# Minibinder designs against a Lactobacillus replication initiation factor domain-containing protein

Target sequence: MKDTNLVVTIDWLEFTVLNAQMANVMELLGLDIAEFSQLSKGRYGYQSQIKWKNGNIFIMFTPTNDEEDIKNVKVNLKSGVHVIISGQGCRQYSVKNDLIALMRELHARDRVNFTRIDLAIDDFESEIINYDRIHKAAIAGEFTSRWSKWDEVNSRQTSTNEYLGRTMYFGSQASDLFCRIYDKTCGTQEE

Starting minibinder: MEKTAYEQAKEILKFFFERKKNKKSWKEYEVDLKFLEFVLDKKKTKKKGKSYIRVTLRFKKKKKK

Predicted starting complex, target first:
């Protein structure tokens, strides 16, 4: 009884590396600082932000020296270096790099604070994940008590009233766990 | 021999939650794992048609007061 149709991926990884300079972060990521370009503004209280030219990886820091070339920038060690690997960034990084190995290395370090991780679990052809079963359980209150609200959005074809797509949302952006369950109908009733 | 999707997800989440700054209480962690287990529990079902299902779980650092 295997669930070989389920694919589990990391769809967001966000963390801060404390007491480290940019060179240490680049070594950790296995990336070259020359592959990054500086953006015009910092983010999340950091003064500076750079972006990987090959994808959606963003690195934020606060400089302690007046330097134009990011290769020579010194980083405030207490605020550290903040890294966001977005969903597309995770896929782009994974072309040549091992994201699970990165997670393992980050976990082993005392001076890494994880901020956010998203997991995506895909069931192509709905062999394992049953949307209607989960929806029925949600209506019955069987697992929703950890969230203050949940929402559903449905899209239907007007001629047949059949679902084109439907989604359940549990929690909100403020929640420590937010869950989205998306069901896209594939249309298998052709003759 | 291969790990199930639940086992893979649990292993990744251990890297995230077994940090002293990200620790959940044991009760909170157990509730989250039971929810994941419920969602991924294989049930043999007959469906009218086939669907693509995606579950996205976003875990954020718990803010302390």
């Amino acid at each position: 009884m295997k669930d070989t149709n389920l694919v589990v991926t990391i769809d967001w990884l966000e963390f801060t590396v404390l007491n480290a300079q940019m060179a240490n972060v680049m070594e950790l990521l296995g990336l070259d600082i020359a592959e990054f370009s500086q953006l015009s503004k910092g983010r999340y209280g950091y003064q500076s932000q750079i972006k990987w030219k090959n994808g959606n990886i963003f690195i934020m820091f606060t400089p302690t020296n007046d330097e134009e070339d990011i290769k020579n920038v010194k980083v405030n060690l207490k605020s550290g270096v903040h890294v966001i690997i977005s969903g597309q960034g995770c896929r782009q990084y994974s072309v040549k790099n091992d994201l699970i190995a990165l997670m393992r290395e980050l976990h082993a370090r005392d001076r890494v604070n994880f901020t956010r991780i998203d997991l995506a679990i895909d069931d192509f052809e709905s062999e394992i994940i049953n949307y209607d079963r989960i929806h029925k359980a949600a209506i019955a209150g069987e697992f929703t008590s950890r969230w203050s609200k949940w929402d559903e959005v449905n899209s239907r074809q007007t001629s047949t009233n059949e679902y084109l797509g439907r989604t359940m949302y549990f929690g909100s952006q403020a929640s420590d766990l937010f869950c989205r369950i998306y069901d896209k109908t594939c249309g298998t009733q052709e003759e | 021999m291969e790990k199930t999707a639940y086992e893979q997800a649990k292993e990744i989440l251990k890297f995230f939650f077994e940090r002293k700054k990200n620790k959940k209480s044991w009760k909170e962690y157990e509730v989250d794992l039971k929810f994941l287990e419920f969602v991924l529990d294989k049930k043999k079902t007959k469906k009218k048609g086939k669907s693509y299902i995606r579950v996205t779980l976003r875990f954020k650092k718990k803010k302390k007061k």

All structures and binding effects described here were computed, and none was measured.

## Design 1: R19M/L57N

R19M/L57N was predicted to diminish binding relative to the starting design, the initial reference. The binder's loop residue R19 had hydrogen-bonded to the target backbone at H107, R109, D110 and V112, whereas M19 mainly lay against target M103 and H107. In the binder's strand, N57 lacked leucine's contact with target C179, and its backbone paired with I117 instead of L119 as the pose shifted. Either mutation could have been responsible.

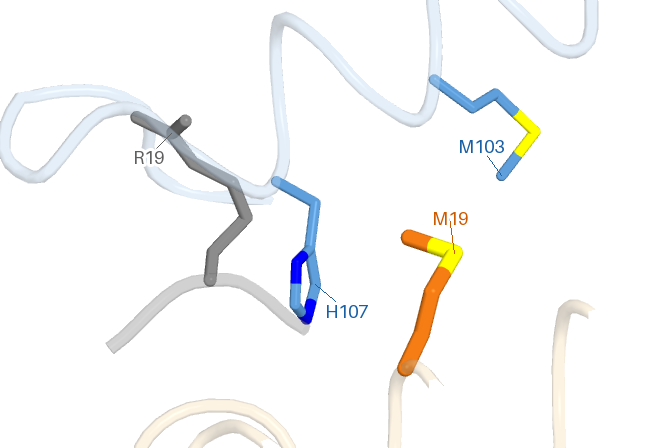
R19M near target M103 and H107, with the old binder laid onto the new pose, the old side chain gray, the new one orange and target residues blue. The close-ups each come from a single predicted structure, whose polar contacts are dashed; the description keeps to bonds found in a majority of the models.

## Design 2: R19N/I53L/R54P

Predicted affinity fell with R19N/I53L/R54P. Of arginine's hydrogen bonds, the shorter N19 retained only the one to target V112. L53 stayed against target I129, but P54 gave up a salt bridge to target D122. Proline also lacks a backbone NH, which generally suits a paired strand poorly.

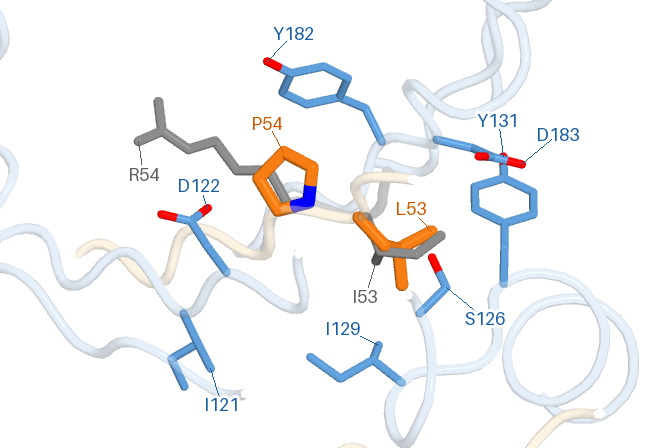
I53L and R54P among target D122, I129, Y131, Y182 and D183.

## Design 3: F15E/E28L

F15E/E28L ranked higher and became the reference. On the binder's first helix, F15 had rested against target M103, R104 and H107, and E15 now formed a salt bridge with R104. On the second helix, L28 made no steady contact but removed a negative charge from beside target D176. Both mutations plausibly improved the charge match.

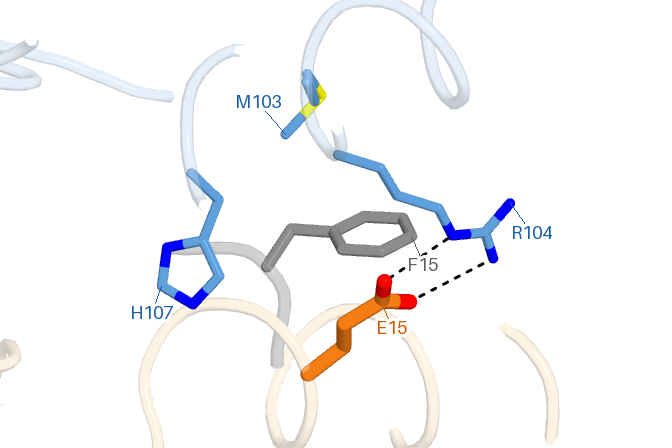
F15E beside target M103, R104 and H107.

## Design 4: F38Y/R58N

With F38Y/R58N, predicted affinity fell sharply. Y38, on the second helix, preserved phenylalanine's packing against target R133, I134, A137 and F143 and added a hydrogen bond to R133. N58 lost arginine's salt bridge to target D118, and its backbone paired with D176 instead of F178. Altered strand pairing or a poorly accommodated hydroxyl might have been costly, but the pair did not separate these possibilities.

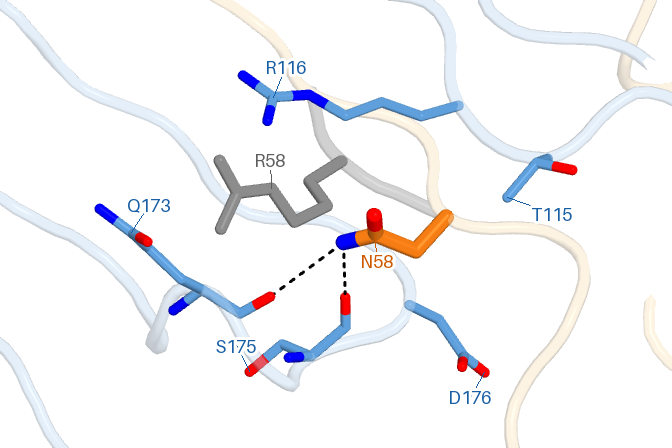
R58N near target Q173, S175 and D176, with the old binder laid onto the new pose.

## Design 5: K27E/T45R

K27E/T45R ranked lower than the reference. The second helix lost a hydrogen bond between K27 and target R146, and E27 found no lasting partner. In the following loop, R45 reached target I128, where threonine had only grazed the surface. Binder W26, Y29 and V31 also lost contacts, suggesting a less well-seated helix.

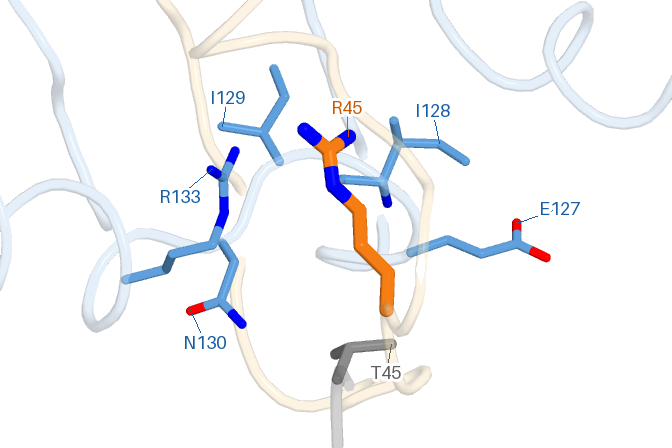
T45R beside target E127, I128 and N130.

## Design 6: E18K/D32T/K44N

E18K/D32T/K44N was predicted to boost binding, and all three mutations were carried forward. Neither E18 nor K44 had engaged the target steadily, but K18 lay against target H107 and N44 against R133. T32 gave up aspartate's salt bridge to target R146, while binder E11 gained one to R104. The new contacts may have outweighed the loss, though no mutation could be credited individually.

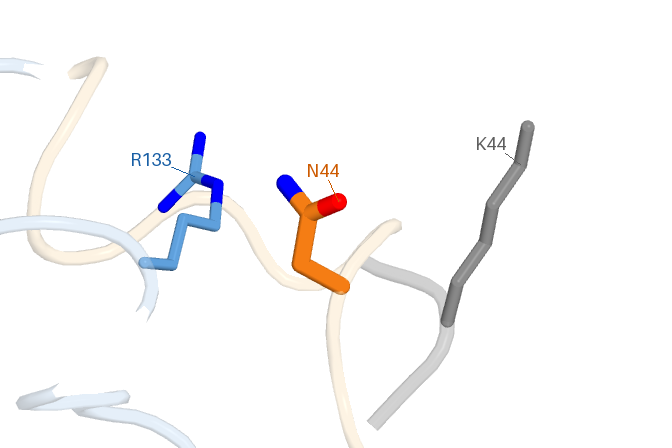
K44N next to target R133, with the old binder laid onto the new pose.

## Design 7: R54H/F59I

R54H/F59I left predicted affinity about level, so the reference stayed. H54 exchanged salt bridges with target D11 and D122 for a hydrogen bond to D122 and packing against Y182. I59 still touched target I117, though no longer L177. Both kept their backbone pairing, which may have mattered more than the side chains.

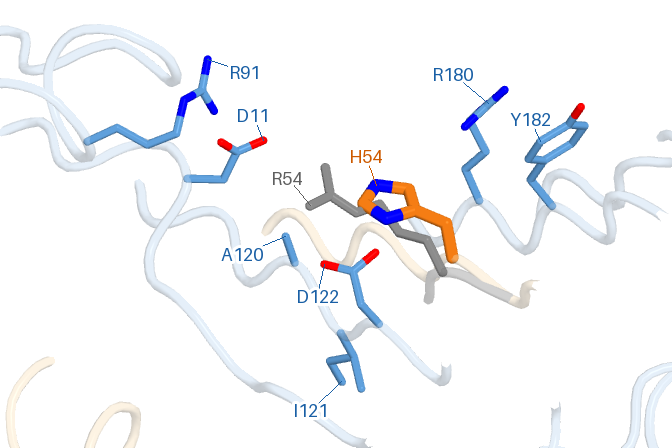
R54H among target D11, D122 and Y182.

## Design 8: R58N/F59I

R58N/F59I ranked about even with the reference and was not kept. N58 lost the salt bridge to target D118 but also removed a positive charge near R116, and this time its backbone stayed paired with F178. I59 preserved packing against target I117 and L177. R58N was therefore tolerable here, unlike its combination with F38Y.

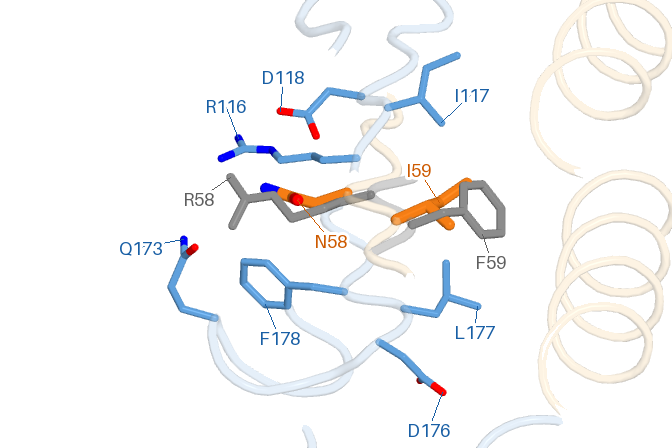
R58N and F59I along target R116, I117, D118, L177 and F178.

## Design 9: R19Q/K48R

Predicted binding hardly changed with R19Q/K48R, and the reference was retained. Q19 traded arginine's contacts with target H107 and D110 for hydrogen bonds to the backbone of V112 and F114. R48, in the loop before the strand, lost lysine's salt bridge to target E125. Glutamine's long polar side chain may have offered an adequate alternative anchor.

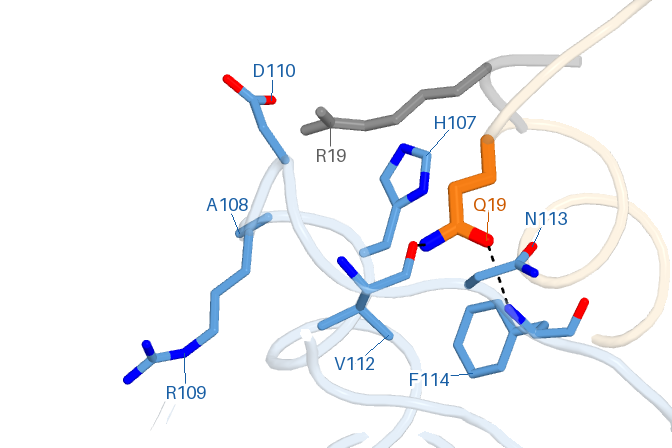
R19Q near target H107, D110, V112 and F114.

## Design 10: F16L/L28F/Y52K

F16L/L28F/Y52K ranked far lower. On the first helix, F16 had covered target F114 through I117, whereas the smaller L16 reached only I117. K52 lost tyrosine's hydrogen bond and packing with target D122. F28 added a contact with target R146, which apparently could not offset the removal of the two aromatic side chains.

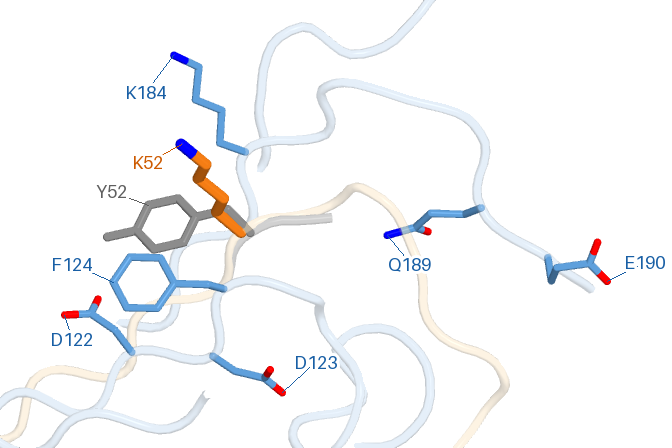
Y52K beside target D122, F124 and K184.

## Design 11: F59D/K60N

Predicted affinity rose with F59D/K60N, making it the new reference. F59 had packed against target I117 and L177, and K60 against R116. Afterwards D59 paired through its backbone with target T115, and N60 had no steady contact. The pose shifted and the strand slid by two residues, bringing binder L57 into F59's former place, while binder K20 gained a hydrogen bond to target F114. The benefit may have come from this rearrangement more than from direct side-chain contacts.

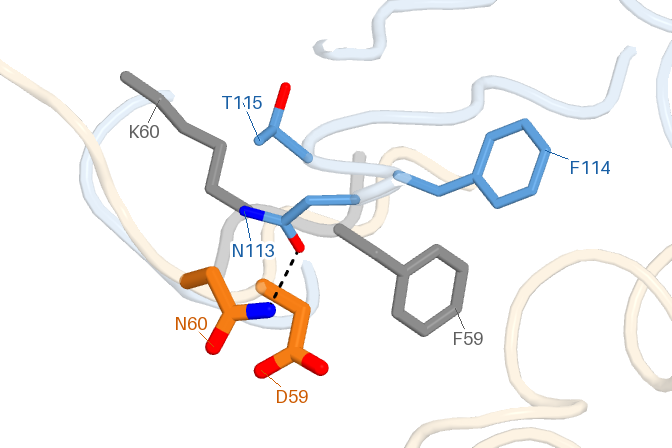
F59D/K60N near target N113, F114 and T115, with the old binder laid onto the new pose.

## Design 12: R19I/K47Q/S51N

R19I/K47Q/S51N was predicted to diminish binding. I19 packed against target H107, V112 and F114 but lost the hydrogen bond to H107. Q47 bonded to the target backbone at D132, abandoning lysine's pairing with E125. N51 kept most of serine's contacts at the start of the strand, so the two loop mutations seemed the likelier causes.

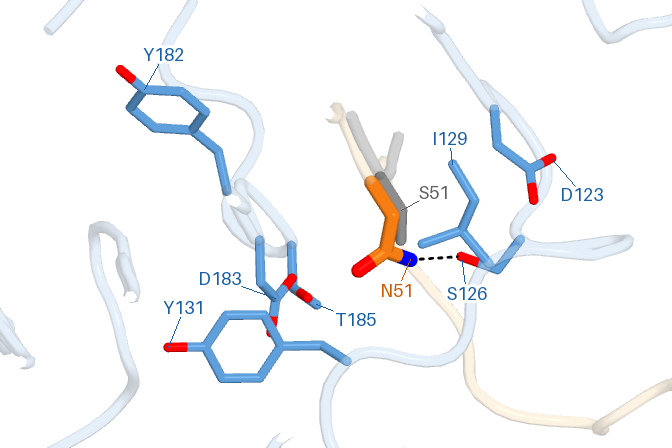
S51N near target D123, S126 and I129.

## Design 13: A9V/R58N

A9V/R58N made little difference to predicted affinity and was not adopted. On the first helix, V9 reached target V8, L119 and I121, a hydrophobic patch that alanine had scarcely touched. N58 stayed paired with target D176 and hydrogen-bonded to Q173, while losing contact with R116. The extra packing brought no evident net gain.

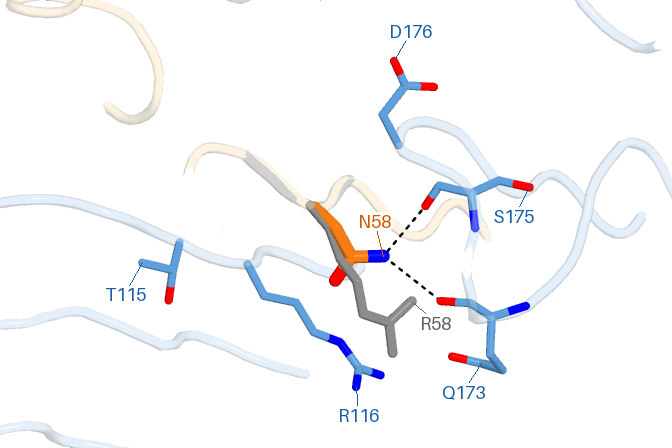
R58N beside target R116, Q173, S175 and D176.

## Design 14: K20H/K43E

K20H/K43E ranked lower. H20 still touched target F114 but lacked lysine's hydrogen bonds to N113 and F114. E43 left target I128 for a salt bridge with R133, and neighboring binder N44 lost its bonds to the target's E127 backbone. The new charge pair may have come at the expense of the loop's existing fit.

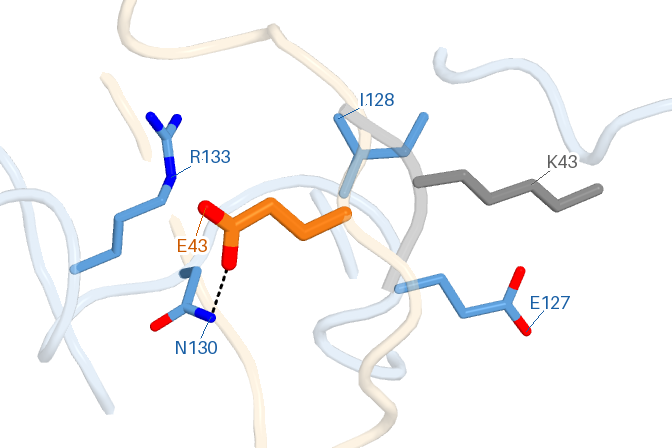
K43E near target E127, I128 and R133.

## Design 15: L28Y/R54D/N60Q

L28Y/R54D/N60Q caused a large fall in predicted affinity. Y28 and Q60 both contacted target D176, the tyrosine through a new hydrogen bond. D54, however, lost arginine's salt bridge to target D122 and put a negative charge near D11 and D118. That repulsion was a plausible cause, although it was not tested alone.

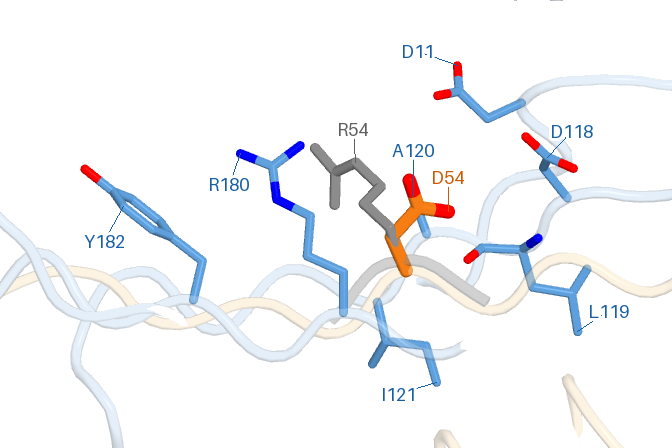
R54D among target D11, D118, A120 and R180.

## The final design

Design 11 was the best overall, carrying F15E/E18K/E28L/D32T/K44N/F59D/K60N. It ranked far higher than the starting design, with a confidently predicted interface.

Final sequence: MEKTAYEQAKEILKEFFKRKKNKKSWKLYEVTLKFLEFVLDKKNTKKKGKSYIRVTLRDNKKKKK

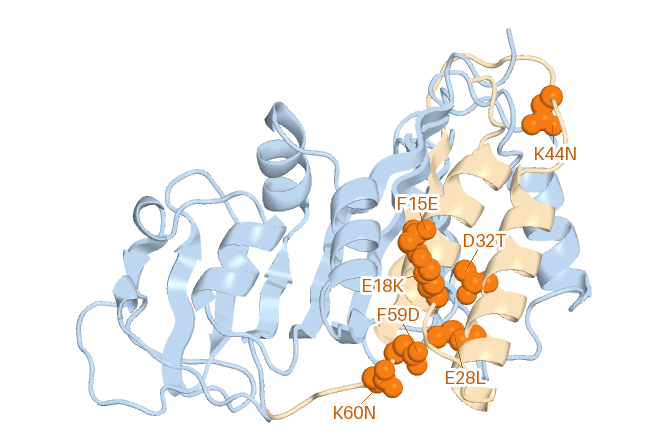
The final complex, with the target pale blue, the binder pale orange and side chains that differ from the start as orange spheres.

## What this target wants from a binder

The predictions favored a binder strand, residues 51–59, paired with target T115–D123 on one side and D176–Y182 on the other. Hydrophobic I53, V55 and L57 packed along it, and position 59 accepted aspartate when the strand shifted. The helices supplied further packing: binder I12, L13 and F16 against target I10, I100, F114 and L119, and binder F35, F38, V39 and L40 against target I121, I134 and F143.

Around this core, the favored designs matched local charge, with E11 and E15 facing target R104, a neutral residue 28 near target D176, and arginine or histidine at 54 near target D122. They also kept hydrogen-bonding loop residues: arginine or glutamine at 19, lysine at 20 and asparagine at 44. Position 58 could tolerate asparagine.

Because mutations always came in groups, the warnings are inferences. The predictions disfavored designs with aspartate or proline at 54, hydrophobic or short side chains at 19, tyrosine at 38, or the aromatic rings at 16 and 52 removed together.